Target: acetolactate synthase small subunit, from Chloroflexota.

Target sequence: MTPTKHILLALVEDKPGVLNRMANVFRRRGFNIHSVNVLETIEAEGGDRPGLTRVAIVVSGSAVILGQVRKQLERIVDVVKVLDITTKDVT

Starting minibinder: HHKILNLAEKREVIREANRIYKRFFDEMTRLRDRLDRDLRRGPGKAGRARAERKFDRDYNRASDRFKNQQQRLFRENGMTSQEVLNVLAQ

Backbone model:
Amino acid sequence: MTPTKHILLALVEDKPGVLNRMANVFRRRGFNIHSVNVLETIEAEGGDRPGLTRVAIVVSGSAVILGQVRKQLERIVDVVKVLDITTKDVT
Amino acid sequence: HHKILNLAEKREVIREANRIYKRFFDEMTRLRDRLDRDLRRGPGKAGRARAERKFDRDYNRASDRFKNQQQRLFRENGMTSQEVLNVLAQ
């Protein structure tokens, strides 16, 4: 059994508890969070939405279930998008 | 006098960013525990609302501090978002 590190790029709304809820999903699915890195804040144009924060999250866990975990994360109300960028150029 | 960071130095910046995250995570846990204690006292509808608003305010302050600390860390070390991602991918 060899846990693989994965890099997820998440775009989230700046609402209470969003990062904690994401961390709980990882924990319940057997993933360990190695790092969370706040890359940038993206202002909503026109000011009619909360700001958005892009974060890079390094986790380790089963590659087999990562797709399900990613979909579960996207169901969290303030999570806009989660990409698995582990093996791709980040352009 | 400035130096362009080598890979080992960039990795050390990322380790500091992770220490910042872990402190924030610990604070989130303390805030949740405090809310749980407040709610266990049976404060009624208005008391519950006050406790929940306090939690929201405290969480928002902690979250803003966390984001600002990491963004300042990367800015002060000249690390762009792309450079952070590149180091993480290694």

Every structure and binding outcome here is a computed prediction, with nothing measured.

Trial 1 swaps binder Arg32 to Tyr and Tyr59 to Gly. Predicted binding moves upward. Gly59, in helix 2, gives up the tyrosine's packing on target Pro16 and Gly17 and its hydrogen bond to the Gly17 backbone. In helix 1, where Arg32 had no steady contact, Tyr32 now lies against target Gly17 and hydrogen bonds to Arg21, so one ring may be standing in for the other. This variant becomes the template, the best design so far.

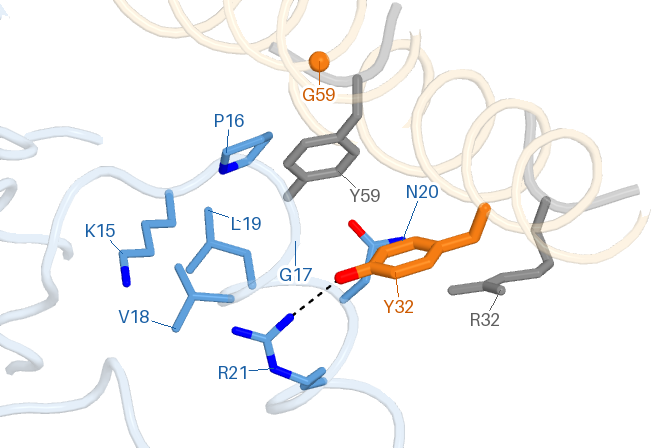
Arg32 to Tyr and Tyr59 to Gly, old side chains gray and new ones orange, with target Pro16, Gly17 and Arg21 in blue. Dashes in these pictures mark polar contacts in a single prediction; some don't hold up in repeat predictions, and the text doesn't count them.

Trial 2 takes Asn18 to Leu and Ser81 to Leu. All told, the variant is predicted to bind far more weakly. The polar originals hydrogen bond to the target backbone at His34 and Leu39, respectively, which leucine side chains cannot do. The binder docks differently, with Leu81 against target Ile7 and Ile85. The template stays.

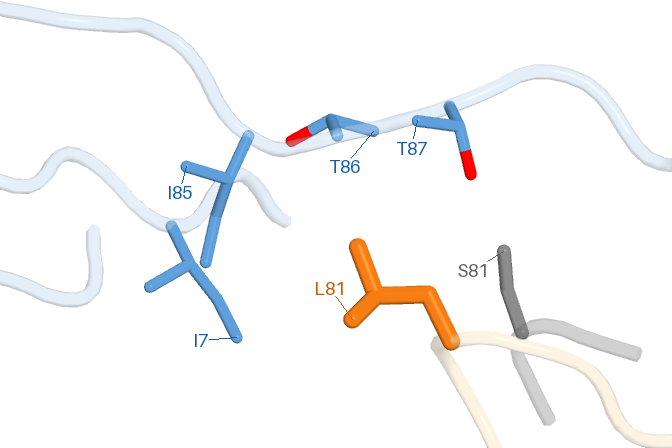
Ser81 to Leu near target Ile7 and Ile85, with the old binder overlaid on the new pose.

Trial 3, Met28 to Leu with Leu88 to Pro, probably binds much worse, going by the prediction. Leu28 keeps target Asn20 but loses Pro16. Pro88 loses the leucine's packing on target Asn37 and Val58 and its backbone hydrogen bond to Lys5. Proline may also distort the end of helix 3. Neither swap is kept.

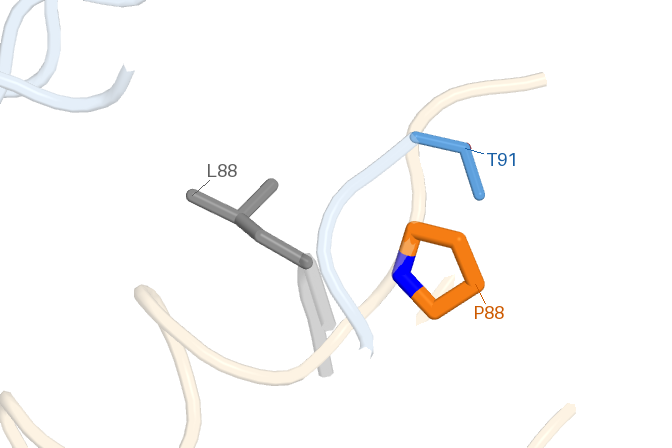
Leu88 to Pro with target Thr91, the old binder overlaid on the new pose.

Trial 4 pairs Ala17 to Leu with Phe25 to His. The model says this greatly weakens the interface. In the template, Ala17 only grazes target Asn37, while Phe25 rests on target Asn20, Ala23 and Arg27. The variant cannot be placed reliably, so there are no new contacts to explain the result. It is dropped.

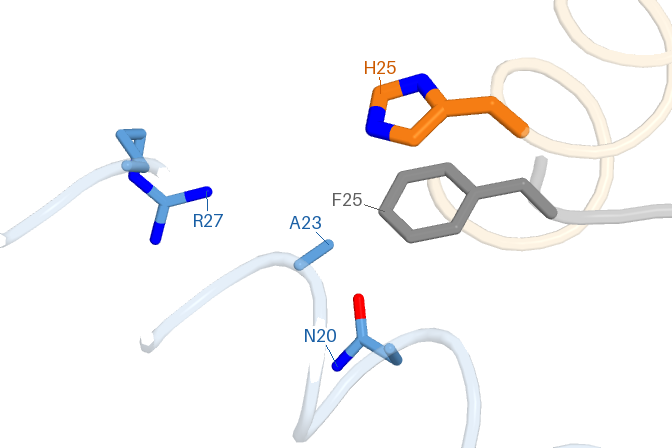
Phe25 to His with target Asn20, Ala23 and Arg27.

Trial 5 changes Tyr21 to Thr and Phe25 to Lys. Predicted binding heads sharply downward. Thr21 still touches target Val36 and adds a hydrogen bond to its backbone. Lys25 leaves the helical patch that phenylalanine covered and bonds to the backbone of target Ile33. A positive charge near target Arg27 may be unwelcome, and binder Ser81 and Leu88 also lose their hydrogen bonds. The template holds.

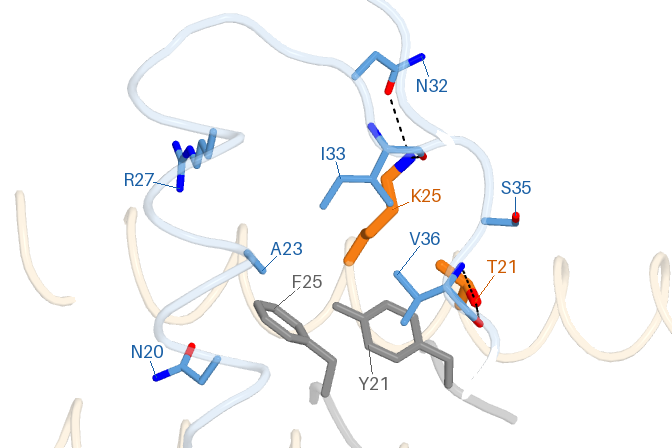
Tyr21 to Thr and Phe25 to Lys among target Arg27, Ile33, Ser35 and Val36.

Trial 6 swaps Ser63 to Ala and Lys67 to Glu in helix 2. Overall, modelled binding is far weaker. Ser63 has little contact to lose, but Lys67 forms a salt bridge with target Asp14 and leans on Val38 and Thr41. Glutamate would be expected to repel that aspartate, which may be why the binder shifts and leaves both new residues hardly engaged. Both swaps are discarded.

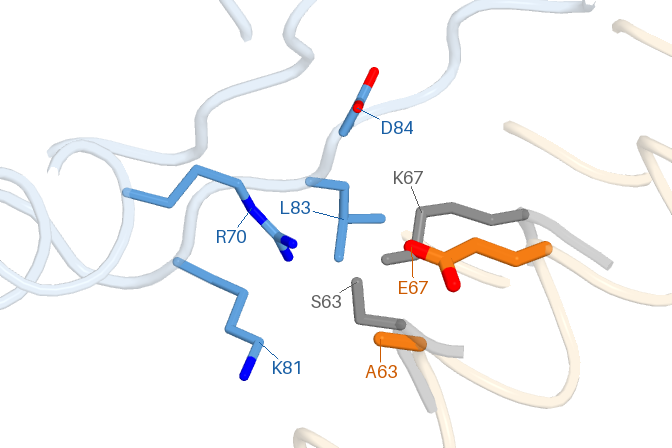
Ser63 to Ala and Lys67 to Glu near target Arg70, Lys81 and Leu83, the old binder overlaid on the new pose.

Trial 7, Ser81 to Met with Leu88 to Gln, is expected to bind much worse. Met81 still touches target Leu39 but lacks serine's hydrogen bond to its backbone. Gln88 keeps target Val58 and trades packing on Asn37 for a hydrogen bond to Ser35, apparently too little compensation. The template is unchanged.

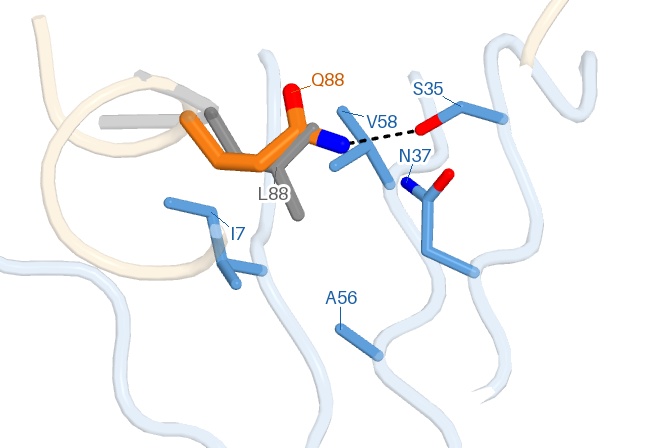
Leu88 to Gln beside target Ser35, Asn37 and Val58.

Trial 8 combines Gln70 to Leu with Ala89 to Glu. According to the model, the interface weakens greatly. Gln70's amide hydrogen bonds to the target strand's backbone at Val36 and Val38, and leucine has no equivalent group. The binder settles differently, with Leu70 on target Ile85 and the formerly marginal position 89 bonding to target Asn37. Neither swap carries forward.

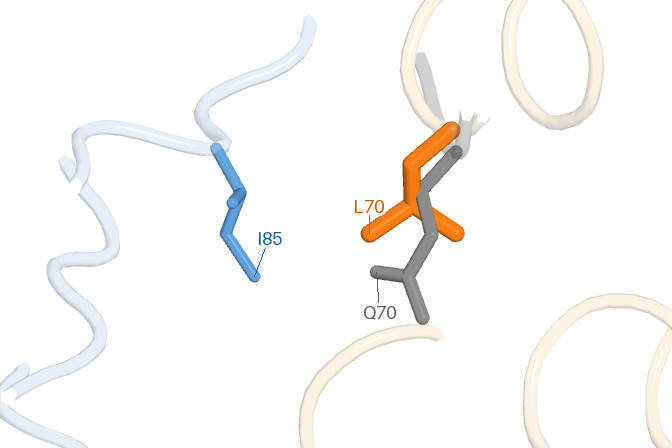
Gln70 to Leu with target Ile85, the old binder overlaid on the new pose.

Trial 9 takes Leu88 to Ile and Ala89 to Ser. The predicted direction for binding is downward. In an altered pose, Ile88 meets target Ile7, Ala56 and Ile85 instead of Asn37 and Val58, while position 89 stays peripheral. Isoleucine's branching near the backbone may suit this helix end less well. The template remains.

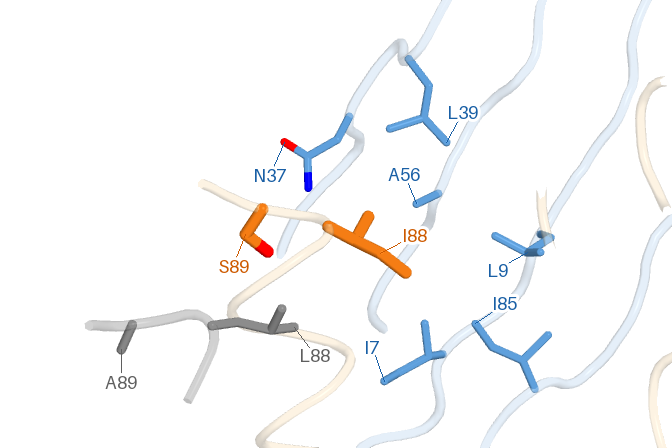
Leu88 to Ile and Ala89 to Ser near target Ile7, Asn37 and Ala56, the old binder overlaid on the new pose.

Trial 10 swaps Ile14 to Leu and Phe25 to Glu. All told, the variant is predicted to bind more strongly. Position 14 only brushes target Asn37 either way, and Glu25 loses phenylalanine's steady contacts, so neither explains the gain directly. Helix 1 may simply sit better: binder Phe24 now reaches target Ala23, while binder Thr29 and Tyr32 hydrogen bond to target Arg27 and Asn24, respectively. This is the new template.

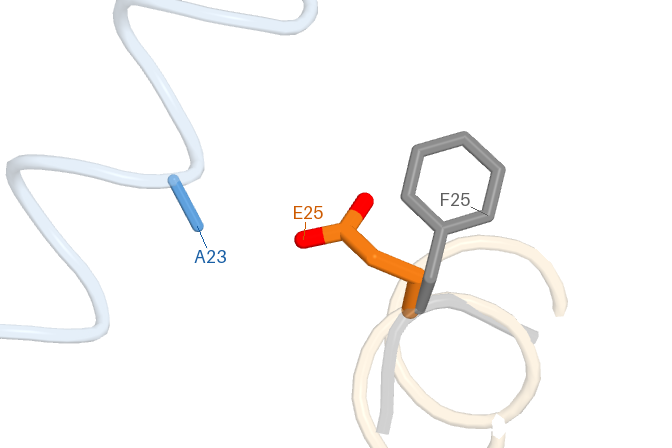
Phe25 to Glu with target Ala23, the old binder overlaid on the new pose.

Trial 11, Leu14 to Pro with Ser81 to Thr, likely binds far worse, as modelled. Thr81 stays on target Leu39 but lacks the hydrogen bond that serine now makes to the target's Glu40 backbone. Position 14 has little contact before or after, yet proline could disturb helix 1, where Tyr21, Phe24 and Tyr32 all shed contacts. Both swaps are set aside.

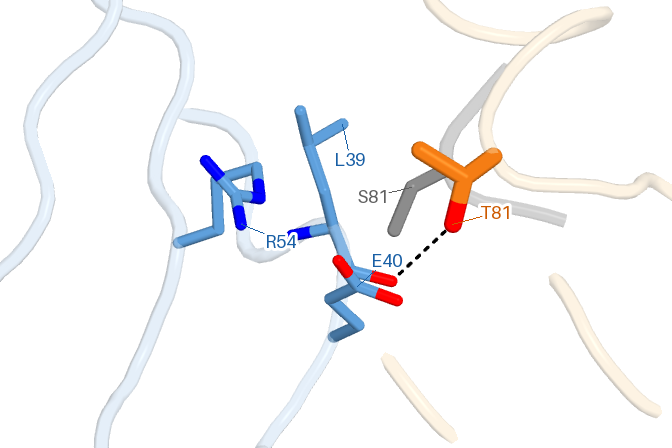
Ser81 to Thr beside target Leu39, Glu40 and Arg54.

Trial 12 changes Tyr21 to Arg and Tyr32 to Phe. The model says the interface is much weaker. Arg21 keeps target Ser35 and Val36 and bonds to the His34 backbone, but loses Ile33. Without a hydroxyl, Phe32 cannot hydrogen bond to target Asn24, and it moves from Asn24 and Arg27 to Asn20. Either loss could matter, and the template keeps both tyrosines.

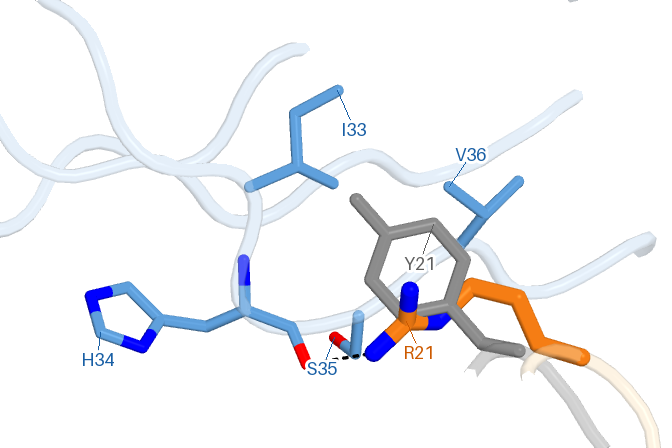
Tyr21 to Arg along target Ile33, His34, Ser35 and Val36.

Trial 13 pairs Thr29 to Glu with Phe74 to Leu. Predicted binding shows no real movement. Glu29 turns a hydrogen bond with target Arg27 into a salt bridge, while the smaller Leu74 loses the ring's packing on target Asn37 and Leu39. The effects may cancel, or both may be small. The template stays.

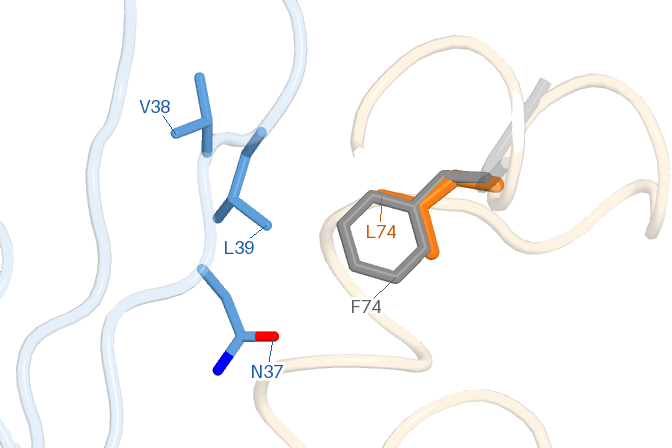
Phe74 to Leu near target Asn37, Val38 and Leu39.

Trial 14 swaps Gln70 to Phe and Leu85 to Met. In sum, computed binding is far weaker. Template Leu85 sits against target Leu39 and Ile85, and Gln70 bonds to the target strand's backbone. No dependable pose emerges, so blaming the missing amide is an inference, though it agrees with trial 8. Neither swap is kept.

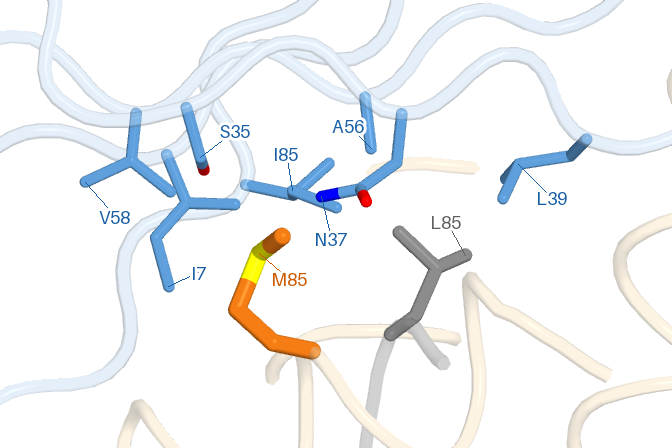
Leu85 to Met among target Ile7, Leu39 and Ile85.

Trial 15, Tyr21 to Glu with Val84 to Asp, is predicted to bind much worse. Tyr21 covers target Ile33, Ser35 and Val36, and Val84 touches target Leu39. Burying acids against these largely nonpolar surfaces is plausibly costly, but the model gives no trustworthy placement to check. The template holds.

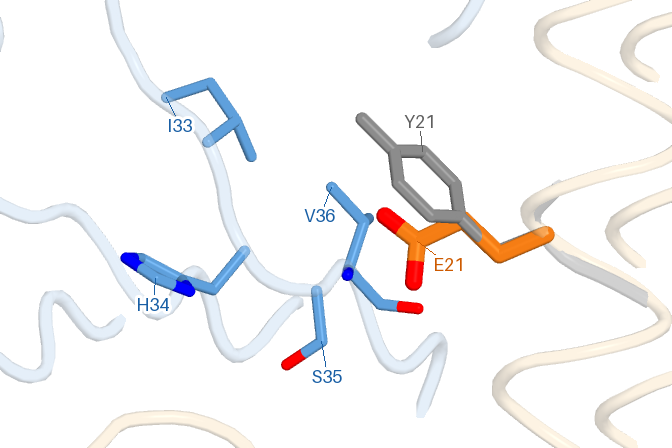
Tyr21 to Glu by target Ile33, Ser35 and Val36, the variant overlaid on the earlier pose.

Trial 16 takes Asn18 to Ser and Phe24 to Trp. The model says this strengthens the interface. Position 18 only skims target His34 with either residue. The larger Trp24 keeps target Ala23 and extends to Leu19, and binder Met28 gains target Asn20 and Ala23. Better hydrophobic coverage may outweigh the lost hydrogen bonds to target Asn24 and Arg27, although neither swap is tested alone. Both are kept.

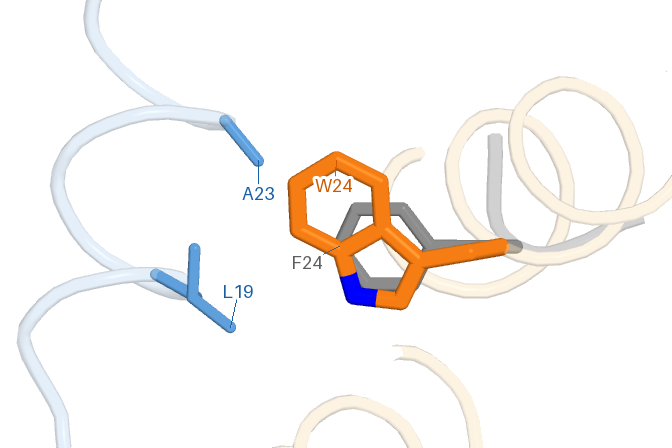
Phe24 to Trp with target Leu19 and Ala23.

The trial 16 variant ranks highest overall, with predicted binding far better than the start. It carries Ile14 to Leu, Asn18 to Ser, Phe24 to Trp, Phe25 to Glu, Arg32 to Tyr and Tyr59 to Gly.

Final sequence: HHKILNLAEKREVLREASRIYKRWEDEMTRLYDRLDRDLRRGPGKAGRARAERKFDRDGNRASDRFKNQQQRLFRENGMTSQEVLNVLAQ

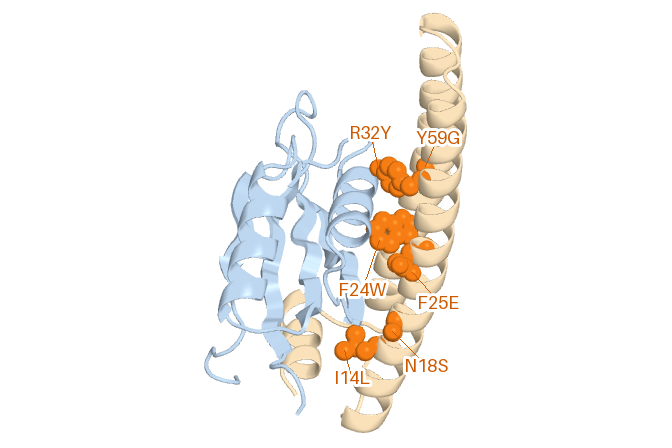
The final complex, target pale blue and binder pale orange, with side chains that differ from the start as orange spheres.

Because every swap comes paired, preferences at single positions are inferred. Along the target's Ser35 to Thr41 strand, the predictions favor a binder with glutamines at 70 and 71 to hydrogen bond to the backbone, and aromatic Tyr21, Phe66 and Phe74 for packing, though Leu74 is tolerated alongside Glu29. In helix 3 they favor a small Ser81 and nonpolar Val84 and Leu85 around target Leu39, with Leu88 on target Val58.

Against the target helix, the favored binder offers bulky Trp24, Met28 and Tyr32, plus polar Asn60 and Ser63 to bond with target Asn20. Its charges are complementary: Lys67 pairs with target Asp14, and Asp33 and Asp36 with target Arg27. The predictions disfavor variants with helical prolines, a reversed charge at 67, a hydrophobic residue at 70, larger residues at 81, an acid at 84, or replacements for Tyr21 or Leu88.